# Shaping a minibinder to a Duf724 protein surface

How can a small helical protein cover an exposed hydrophobic patch while satisfying the polar groups around its rim? This is the problem posed by a site on Duf724 domain-containing protein 6 from Quercus suber, where strands and loops present aromatic and aliphatic side chains next to carboxylates and an amide. None of the binders described here has been made or tested, and all structures and binding effects are computed.

Target sequence: MASMLRRGDEVEVCSKQVGFVGSYYAATVITNIGNHSYAVRYKNLVTEEDQSQPLTEIVAADEVRPMPPKVSATGFSLYDAVDAYDNDGWWVGAISGKRGSDHYYVFFNTYGVEILYPLSRLRPHL

Starting binder, 65 residues: MSAEEREFEEEFEEIKKFAKNARGIQKLIAIALLDRLYDFAKAAGLDEKYLRRVEKLIEKVENSN

A model of the two together, with the target as the first chain:
């Protein structure tokens, strides 16, 4: 039986909007609005009109998950599934190389791009 | 308007909206999506004006901060 999200729950939104497929953005649940939807308030996204105002959005239940547990990693192996922190959100990719002792290339298969990140910007993809 | 032209217009507008404030990885994603749309338009035989619109938006994204 699937868990219901409640007001104040910390979540990540995995939006299906063009460009956001394969991303996770931190948010807090405002309320369950019924019809398999939630109103959420983003932690790190703001409105275009007023950059001091957190963005709020109605999202489908299948676009939101409970905040995953924090997992520390001391390193990664080739092809490990990871999330890279970039532009205020986590982006799903795979380790495609290593540079030096503390930087990894991440390949984002959904988009066919490769970007170098420090270990501190990476987490295991759960 | 053909089905392919309608499909192009819908996708182009969605990419344009996403790209408006794109930075970091989102900038690269926008360019990748536009490259795919270019290939779609070319394969569908759409008028050259569609190809030029995609190229212009790619240039705009590349030159943004």
């Amino acid at each position: 039986m699937a868990s219901m999200l409640r007001r104040g729950d910390e979540v990540e939104v995995c939006s299906k909007q063009v460009g956001f497929v394969g991303s996770y953005y931190a948010a807090t649940v405002i309320t369950n609005i019924g019809n398999h939807s939630y109103a959420v308030r983003y932690k790190n996204l703001v409105t275009e009109e007023d950059q001091s105002q957190p963005l709020t959005e109605i999202v489908a239940a299948d676009e939101v998950r409970p905040m995953p547990p924090k997992v520390s990693a001391t390193g990664f192996s080739l092809y490990d599934a990871v999330d890279a922190y970039d532009n205020d959100g986590w982006w799903v990719g795979a380790i495609s190389g290593k540079r030096g002792s503390d930087h990894y290339y991440v390949f984002f298969n959904t988009y066919g791009v490769e970007i170098l990140y420090p270990l501190s910007r990476l987490r295991p993809h759960l | 308007m053909s089905a392919e032209e309608r499909e192009f217009e819908e996708e182009f507008e969605e990419i344009k909206k996403f790209a408006k404030n794109a930075r970091g990885i989102q900038k690269l994603i926008a360019i990748a999506l536009l490259d795919r749309l270019y290939d779609f338009a070319k394969a569908a035989g759409l008028d050259e004006k569609y190809l030029r619109r995609v190229e212009k938006l790619i240039e705009k994204v590349e030159n943004s901060n």

In the starting model, the binder's second helix lies across the patch. Binder I25 sits against target D86, W91, F108 and I115, while binder I29, A32 and L33 gather around target Y111. The first helix meets the target loop V18–F20, and the binder's connecting loop reaches target E48. Each variant is made from the current lead, the best design so far, and compared with it.

## The second helix and the loop before it

The binder carrying I25→N and R36→Q underperforms the starting design in predicted binding. Besides its nonpolar contacts, binder I25 makes a backbone hydrogen bond to target D86, and binder R36 hydrogen-bonds to the backbone of target T110. Asparagine would bring an amide into hydrophobic surroundings, and glutamine has less reach than arginine. The variant cannot be placed reliably on the target, and either mutation could be responsible.

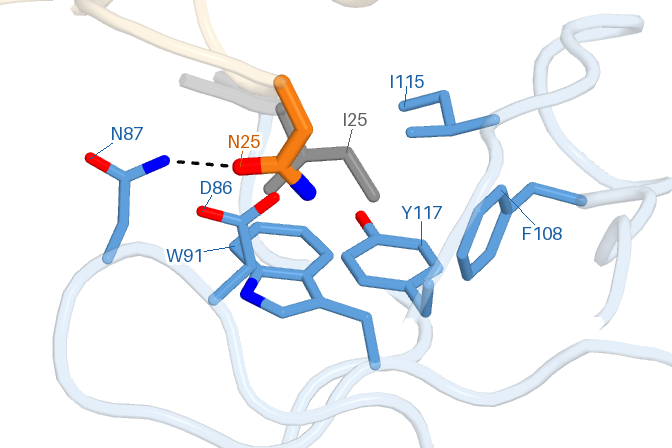
Binder I25→N near target D86, W91, F108 and I115, with the old side chain in gray, the new one in orange and target residues in blue. These views use one predicted model apiece and draw its polar contacts as dashes; some don't hold up in repeat predictions, and the text doesn't count them.

When I29→F with R36→E is set against the current lead, the predicted advantage goes to the lead by a wide margin. Binder I29 fits among target G19, W91 and Y111, where a phenyl ring may be too bulky. Glutamate at binder position 36 cannot donate a side-chain hydrogen bond as arginine does. Both explanations are inferences, since no dependable bound arrangement emerges.

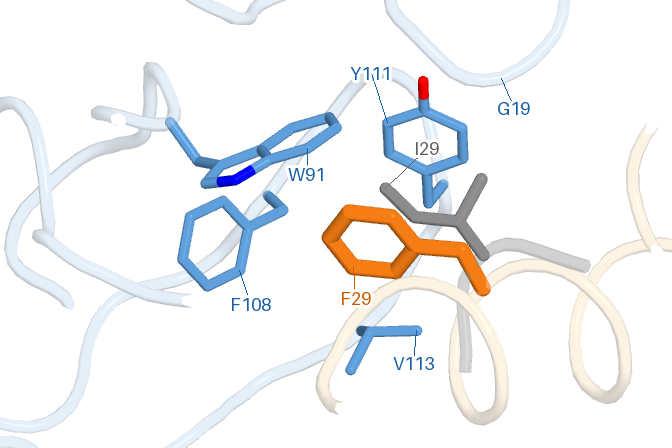
Binder I29→F among target G19, W91 and Y111.

If L33→I is introduced, binding is predicted to weaken sharply. Binder L33 rests on target Y111, whereas the variant has no well-defined position on the target. The two side chains are isomers, so shape is a likelier cause than hydrophobicity. Isoleucine branches closer to the backbone, which may suit both the helix and the tyrosine contact less well.

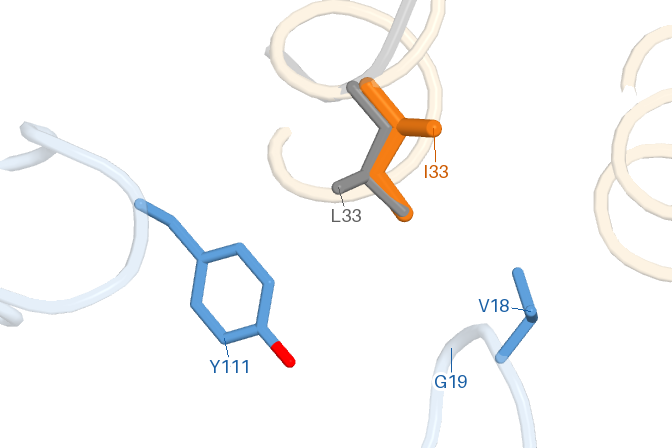
Binder L33→I beside target V18, G19 and Y111.

The next mutation modelled is R23→I, and it appears to impair binding. Binder R23, in the connecting loop, only grazes target N87, and the variant's placement is uncertain, so the contacts do not explain the loss. A branched, nonpolar residue may simply be a poor match for this loop.

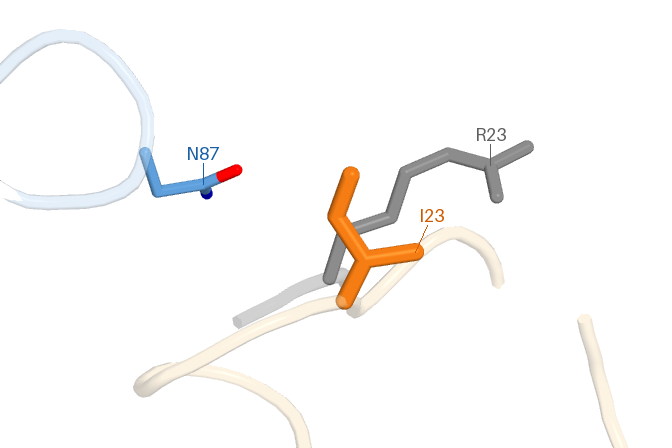
Binder R23→I next to target N87.

With I25→V, the predicted affinity falls steeply. Valine keeps the branching of isoleucine and lacks just one methylene group, yet the model no longer settles on a binding mode. This suggests that binder I25 needs its full length to fill the space among target W91, F108 and I115.

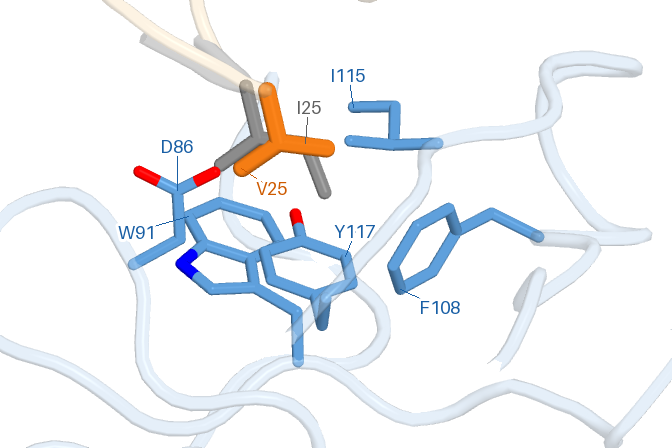
Binder I25→V with target D86, W91, F108 and I115.

Modelling suggests that, upon I29→F alone, the binder loses much of its affinity. The contacts of binder I29 with target G19, W91 and Y111 again give way to an ill-defined complex, plausibly through crowding. Phenylalanine is thus damaging even with binder R36 intact, although the separate cost of R36→E remains unknown. The starting design is still the current lead.

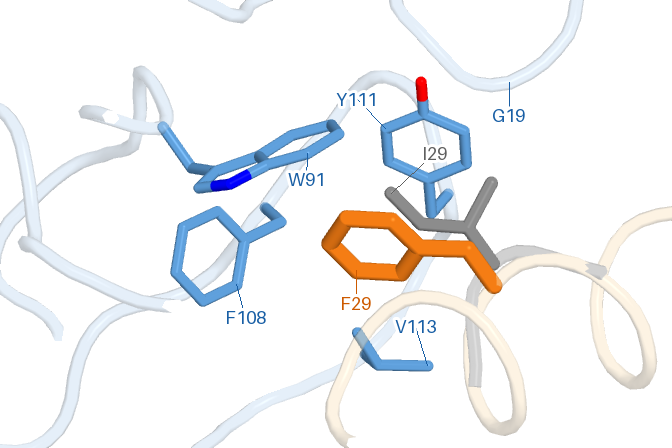
Binder I29→F with target G19, W91, F108, Y111 and V113.

## The first helix and target V18

The binder carrying E11→M and E14→K outperforms the current lead in predicted binding. Binder E11 scarcely reaches target V18, but M11 lies against it, and K14 keeps the contact that E14 made with the same valine. A flexible, nonpolar methionine is a natural partner for valine, and removing two carboxylates may also help near an acidic site. The contributions cannot be separated, and both mutations are carried forward.

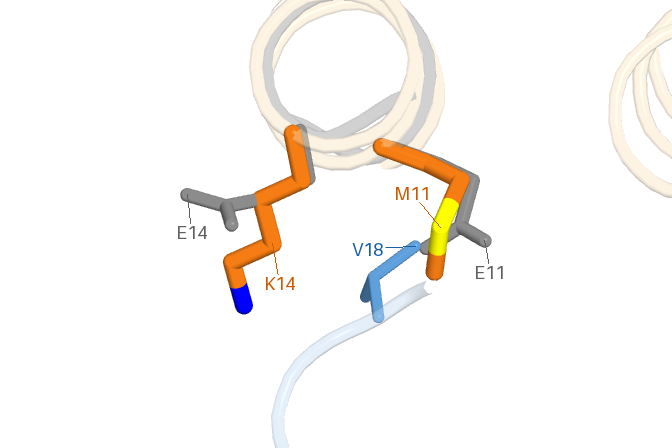
Binder E11→M and E14→K around target V18.

## Around target N87, W91 and I115

Comparing Q26→K with the current lead gives the predicted advantage to the variant. Binder Q26 hydrogen-bonds to target Y25 and N87. Lysine gives up both bonds but stays against target N87 and W91, while binder R23 gains a backbone hydrogen bond to N87. Perhaps the loop now seats better, outweighing the lost bonds. K26 is kept.

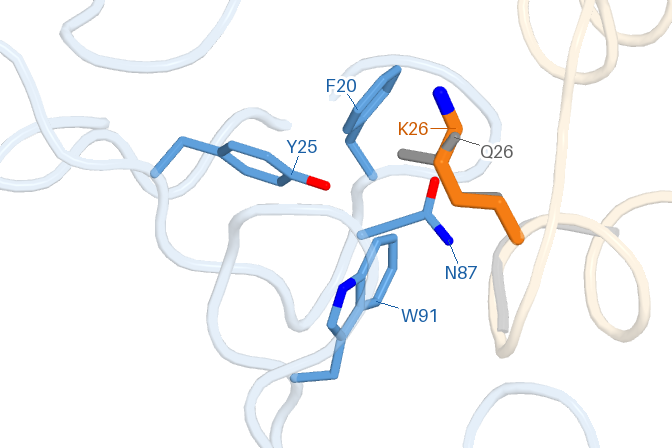
Binder Q26→K among target F20, Y25, N87 and W91.

If F18→W, R23→Q, I25→M and L28→K are introduced together, binding is expected to weaken greatly. Binder W18 meets target G19, F20 and W91, as F18 does in the lead, and M25 keeps the neighbours of I25. However, the backbone hydrogen bonds from binder positions 23 and 25 to target N87 and D86 disappear, and K28 touches target I115 but no longer V113. Binder K20 also loses its salt bridge to target E48, and K26 leaves target N87 and W91. So broad a loosening cannot be assigned to one mutation.

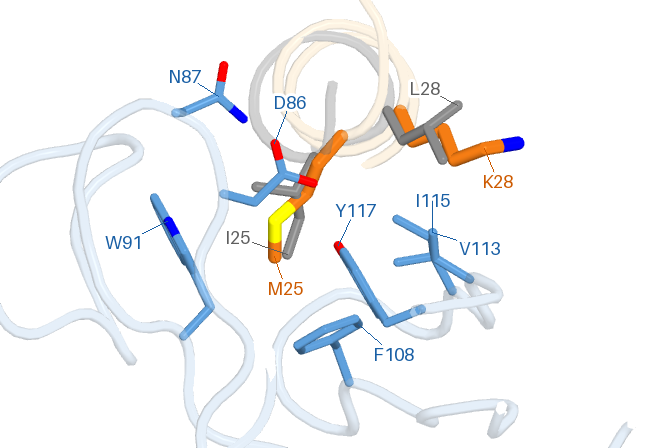
Binder I25→M and L28→K facing target D86, W91, F108, V113 and I115.

The next model combines R23→N, L28→E, D47→P and K60→E, and the set appears to enhance binding. Binder N23 retains the backbone hydrogen bond to target N87 and adds another through its side chain, as two neighbouring amides readily can. Binder E28 lies against target V113 and I115 as leucine did, presumably using its methylene groups. Binder positions 47, in a loop, and 60, in the third helix, have no lasting target contact before or after. The new bond is a plausible but unisolated cause, and all four mutations pass into the current lead.

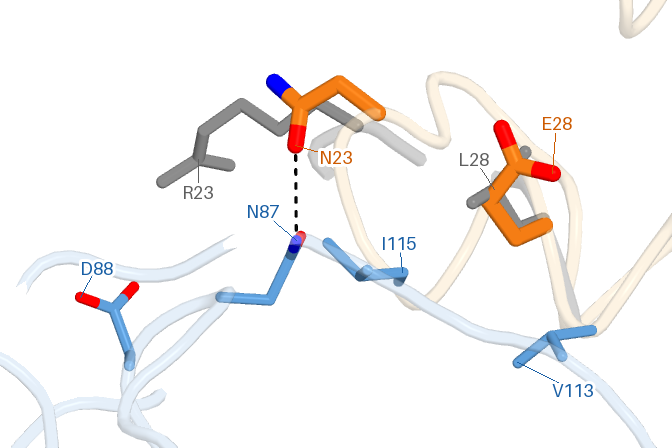
Binder R23→N and L28→E with target N87, D88, V113 and I115.

## Target E48 and the surface around Y111

With K20→R, K26→E, E28→G and I29→A, the computed affinity drops far below that of the lead. No trustworthy complex is obtained, so only the old contacts offer guidance. Arginine could in principle preserve the salt bridge to target E48, but glutamate reverses the charge beside target N87 and W91. Glycine removes the side chain covering target V113 and I115 and tends to destabilize helices, while alanine offers little to target W91 and Y111. Several of these changes may contribute.

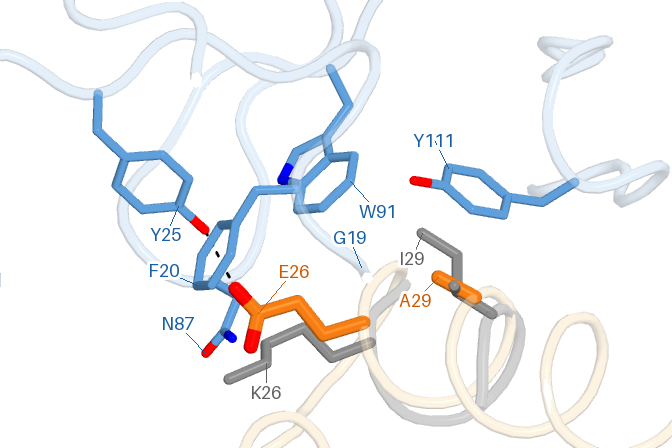
Binder K26→E and I29→A near target N87, W91 and Y111.

Modelling indicates that K20→S with L33→N costs the binder much of its affinity. Neither new residue stays in touch with the target, so the salt bridge to target E48 and the leucine contact with target Y111 both go. Binder R36 also loses its hydrogen bond to the backbone of target T110. The result agrees with the sensitivity seen for L33→I, though the missing salt bridge may share the blame.

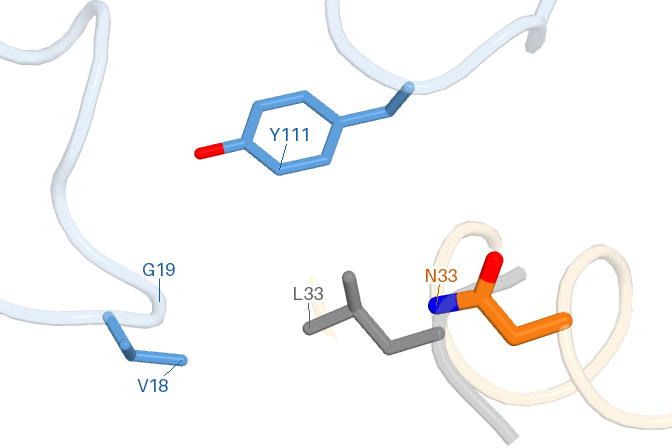
Binder L33→N beside target V18, G19 and Y111.

## The target loop V18–F20

The binder carrying K14→Y, I15→A, F18→W and N23→S falls far short of the current lead in predicted binding. Binder Y14 stays against target V18 and adds a hydrogen bond to its backbone, and W18 keeps the partners of F18. In exchange, A15 loses a marginal contact with target V18, and S23 holds target N87 through the backbone only. Binder M11, K26 and L33 also part from target V18, W91 and Y111, respectively. The added bond apparently cannot offset these scattered losses.

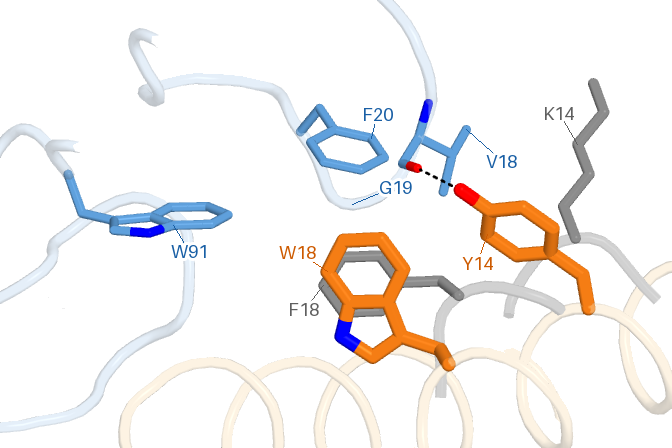
Binder K14→Y and F18→W against target V18, G19, F20 and W91.

Between F18→P and the current lead, the prediction strongly favors the lead. Binder F18 spans target G19, F20 and W91, whereas proline makes no persistent contact and, lacking a backbone NH, may distort the first helix. New contacts appear elsewhere: binder K17 forms a salt bridge with target E48, and binder K26 touches target F20 and hydrogen-bonds to the backbone of G19. These suggest a rearrangement that fails to replace the aromatic ring.

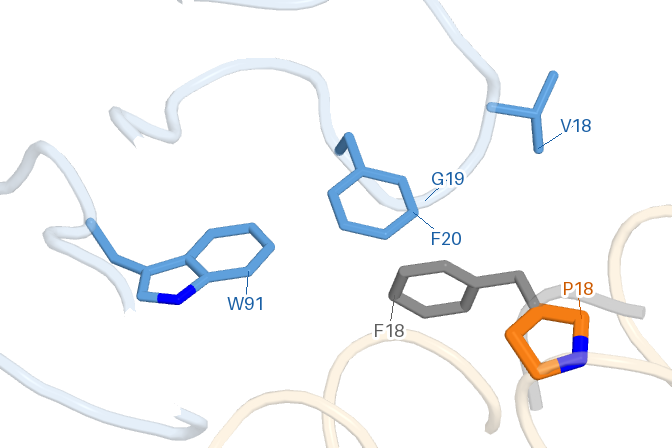
Binder F18→P with target V18, G19, F20 and W91.

## The strand surface at target W91, F108 and I115

If F18→S, N23→Y, I25→E and E28→V are introduced, binding is predicted to become far weaker. The variant has no reliable docking geometry. It removes the ring that covers target G19 and F20, replaces the amide bonded to target N87, and puts a β-branched residue where the lead meets target V113 and I115. It would also bring a carboxylate against target W91 and F108, where shedding water is probably costly. The individual effects are unresolved.

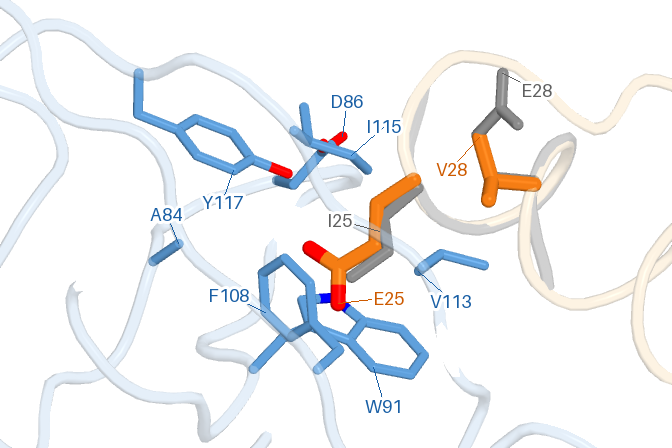
Binder I25→E and E28→V, with the variant overlaid on the earlier design's pose, near target D86, W91, F108, V113 and I115.

Modelled next are M11→E and I25→L, which together appear to impair binding. Restoring glutamate at binder position 11 leaves only a glancing contact with target V18. Binder L25 touches the same target residues as I25 but lacks the backbone hydrogen bond to D86, and binder E28 slips away from target I115. Each mutation has a plausible cost, and this pair does not distinguish them.

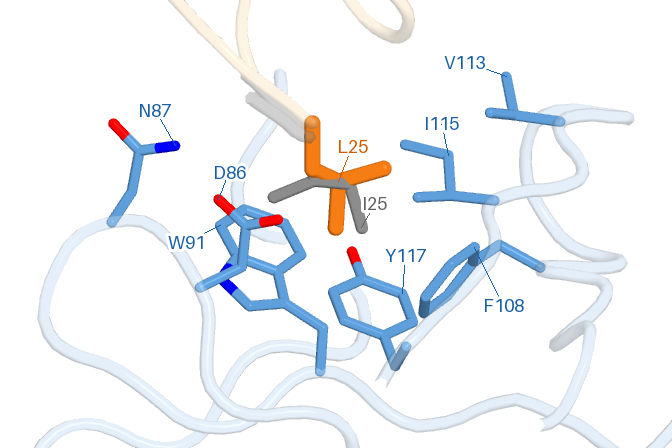
Binder I25→L among target D86, W91, F108 and I115.

With I25→S, the predicted affinity falls sharply. The well-defined contacts of binder I25 with target D86, W91, F108 and I115 give way to an uncertain placement. Serine is small and polar, and as with valine, the likely problem is too little nonpolar surface to fill the site.

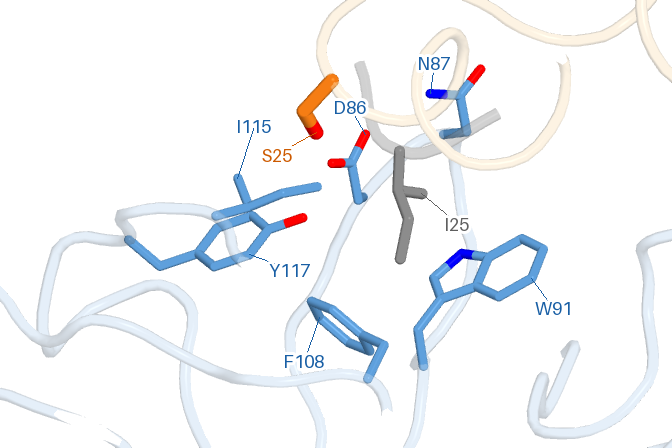
Binder I25→S, with the variant overlaid on the earlier design's pose, beside target D86, W91, F108 and I115.

## The interface as a whole

The best design carries E11→M, E14→K, R23→N, Q26→K, L28→E, D47→P and K60→E, and it is predicted to bind far better than the starting binder.

Final sequence: MSAEEREFEEMFEKIKKFAKNANGIKKEIAIALLDRLYDFAKAAGLPEKYLRRVEKLIEEVENSN

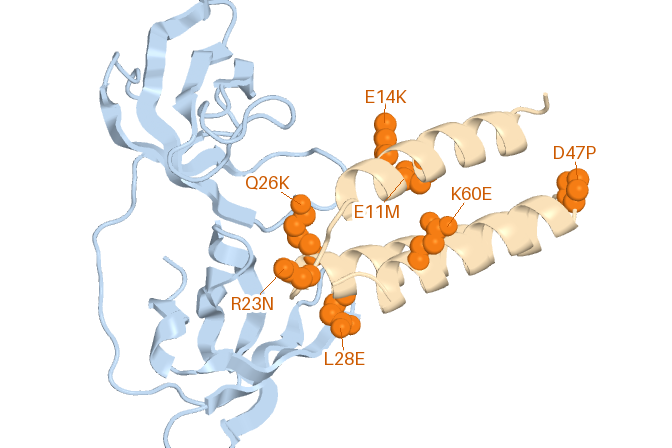
The whole final complex, with the target in pale blue, the binder in pale orange and the side chains that differ from the start as orange spheres.

The predictions favor a precisely shaped aliphatic ridge on the binder's second helix: I25 against target W91, F108 and I115, with its backbone bonded to D86; I29 between target W91 and Y111; and L33 on Y111. Binder F18 extends this core over target G19 and F20. Single mutations argue against a shorter side chain at binder position 25, phenylalanine at 29, isoleucine at 23 or 33, and proline at 18.

Around the core, the predictions favor lysine at binder position 26, beside target N87 and W91. With less certainty, because the evidence comes from combined mutations, they favor binder M11 and K14 on target V18, the small amide of N23 at target N87, and E28 across target V113 and I115. The best model also keeps positively charged binder K20 paired with target E48 and R36 bonded to the backbone of target T110. Overall, they favor preserving the shape of the hydrophobic core and seeking gains at its rim.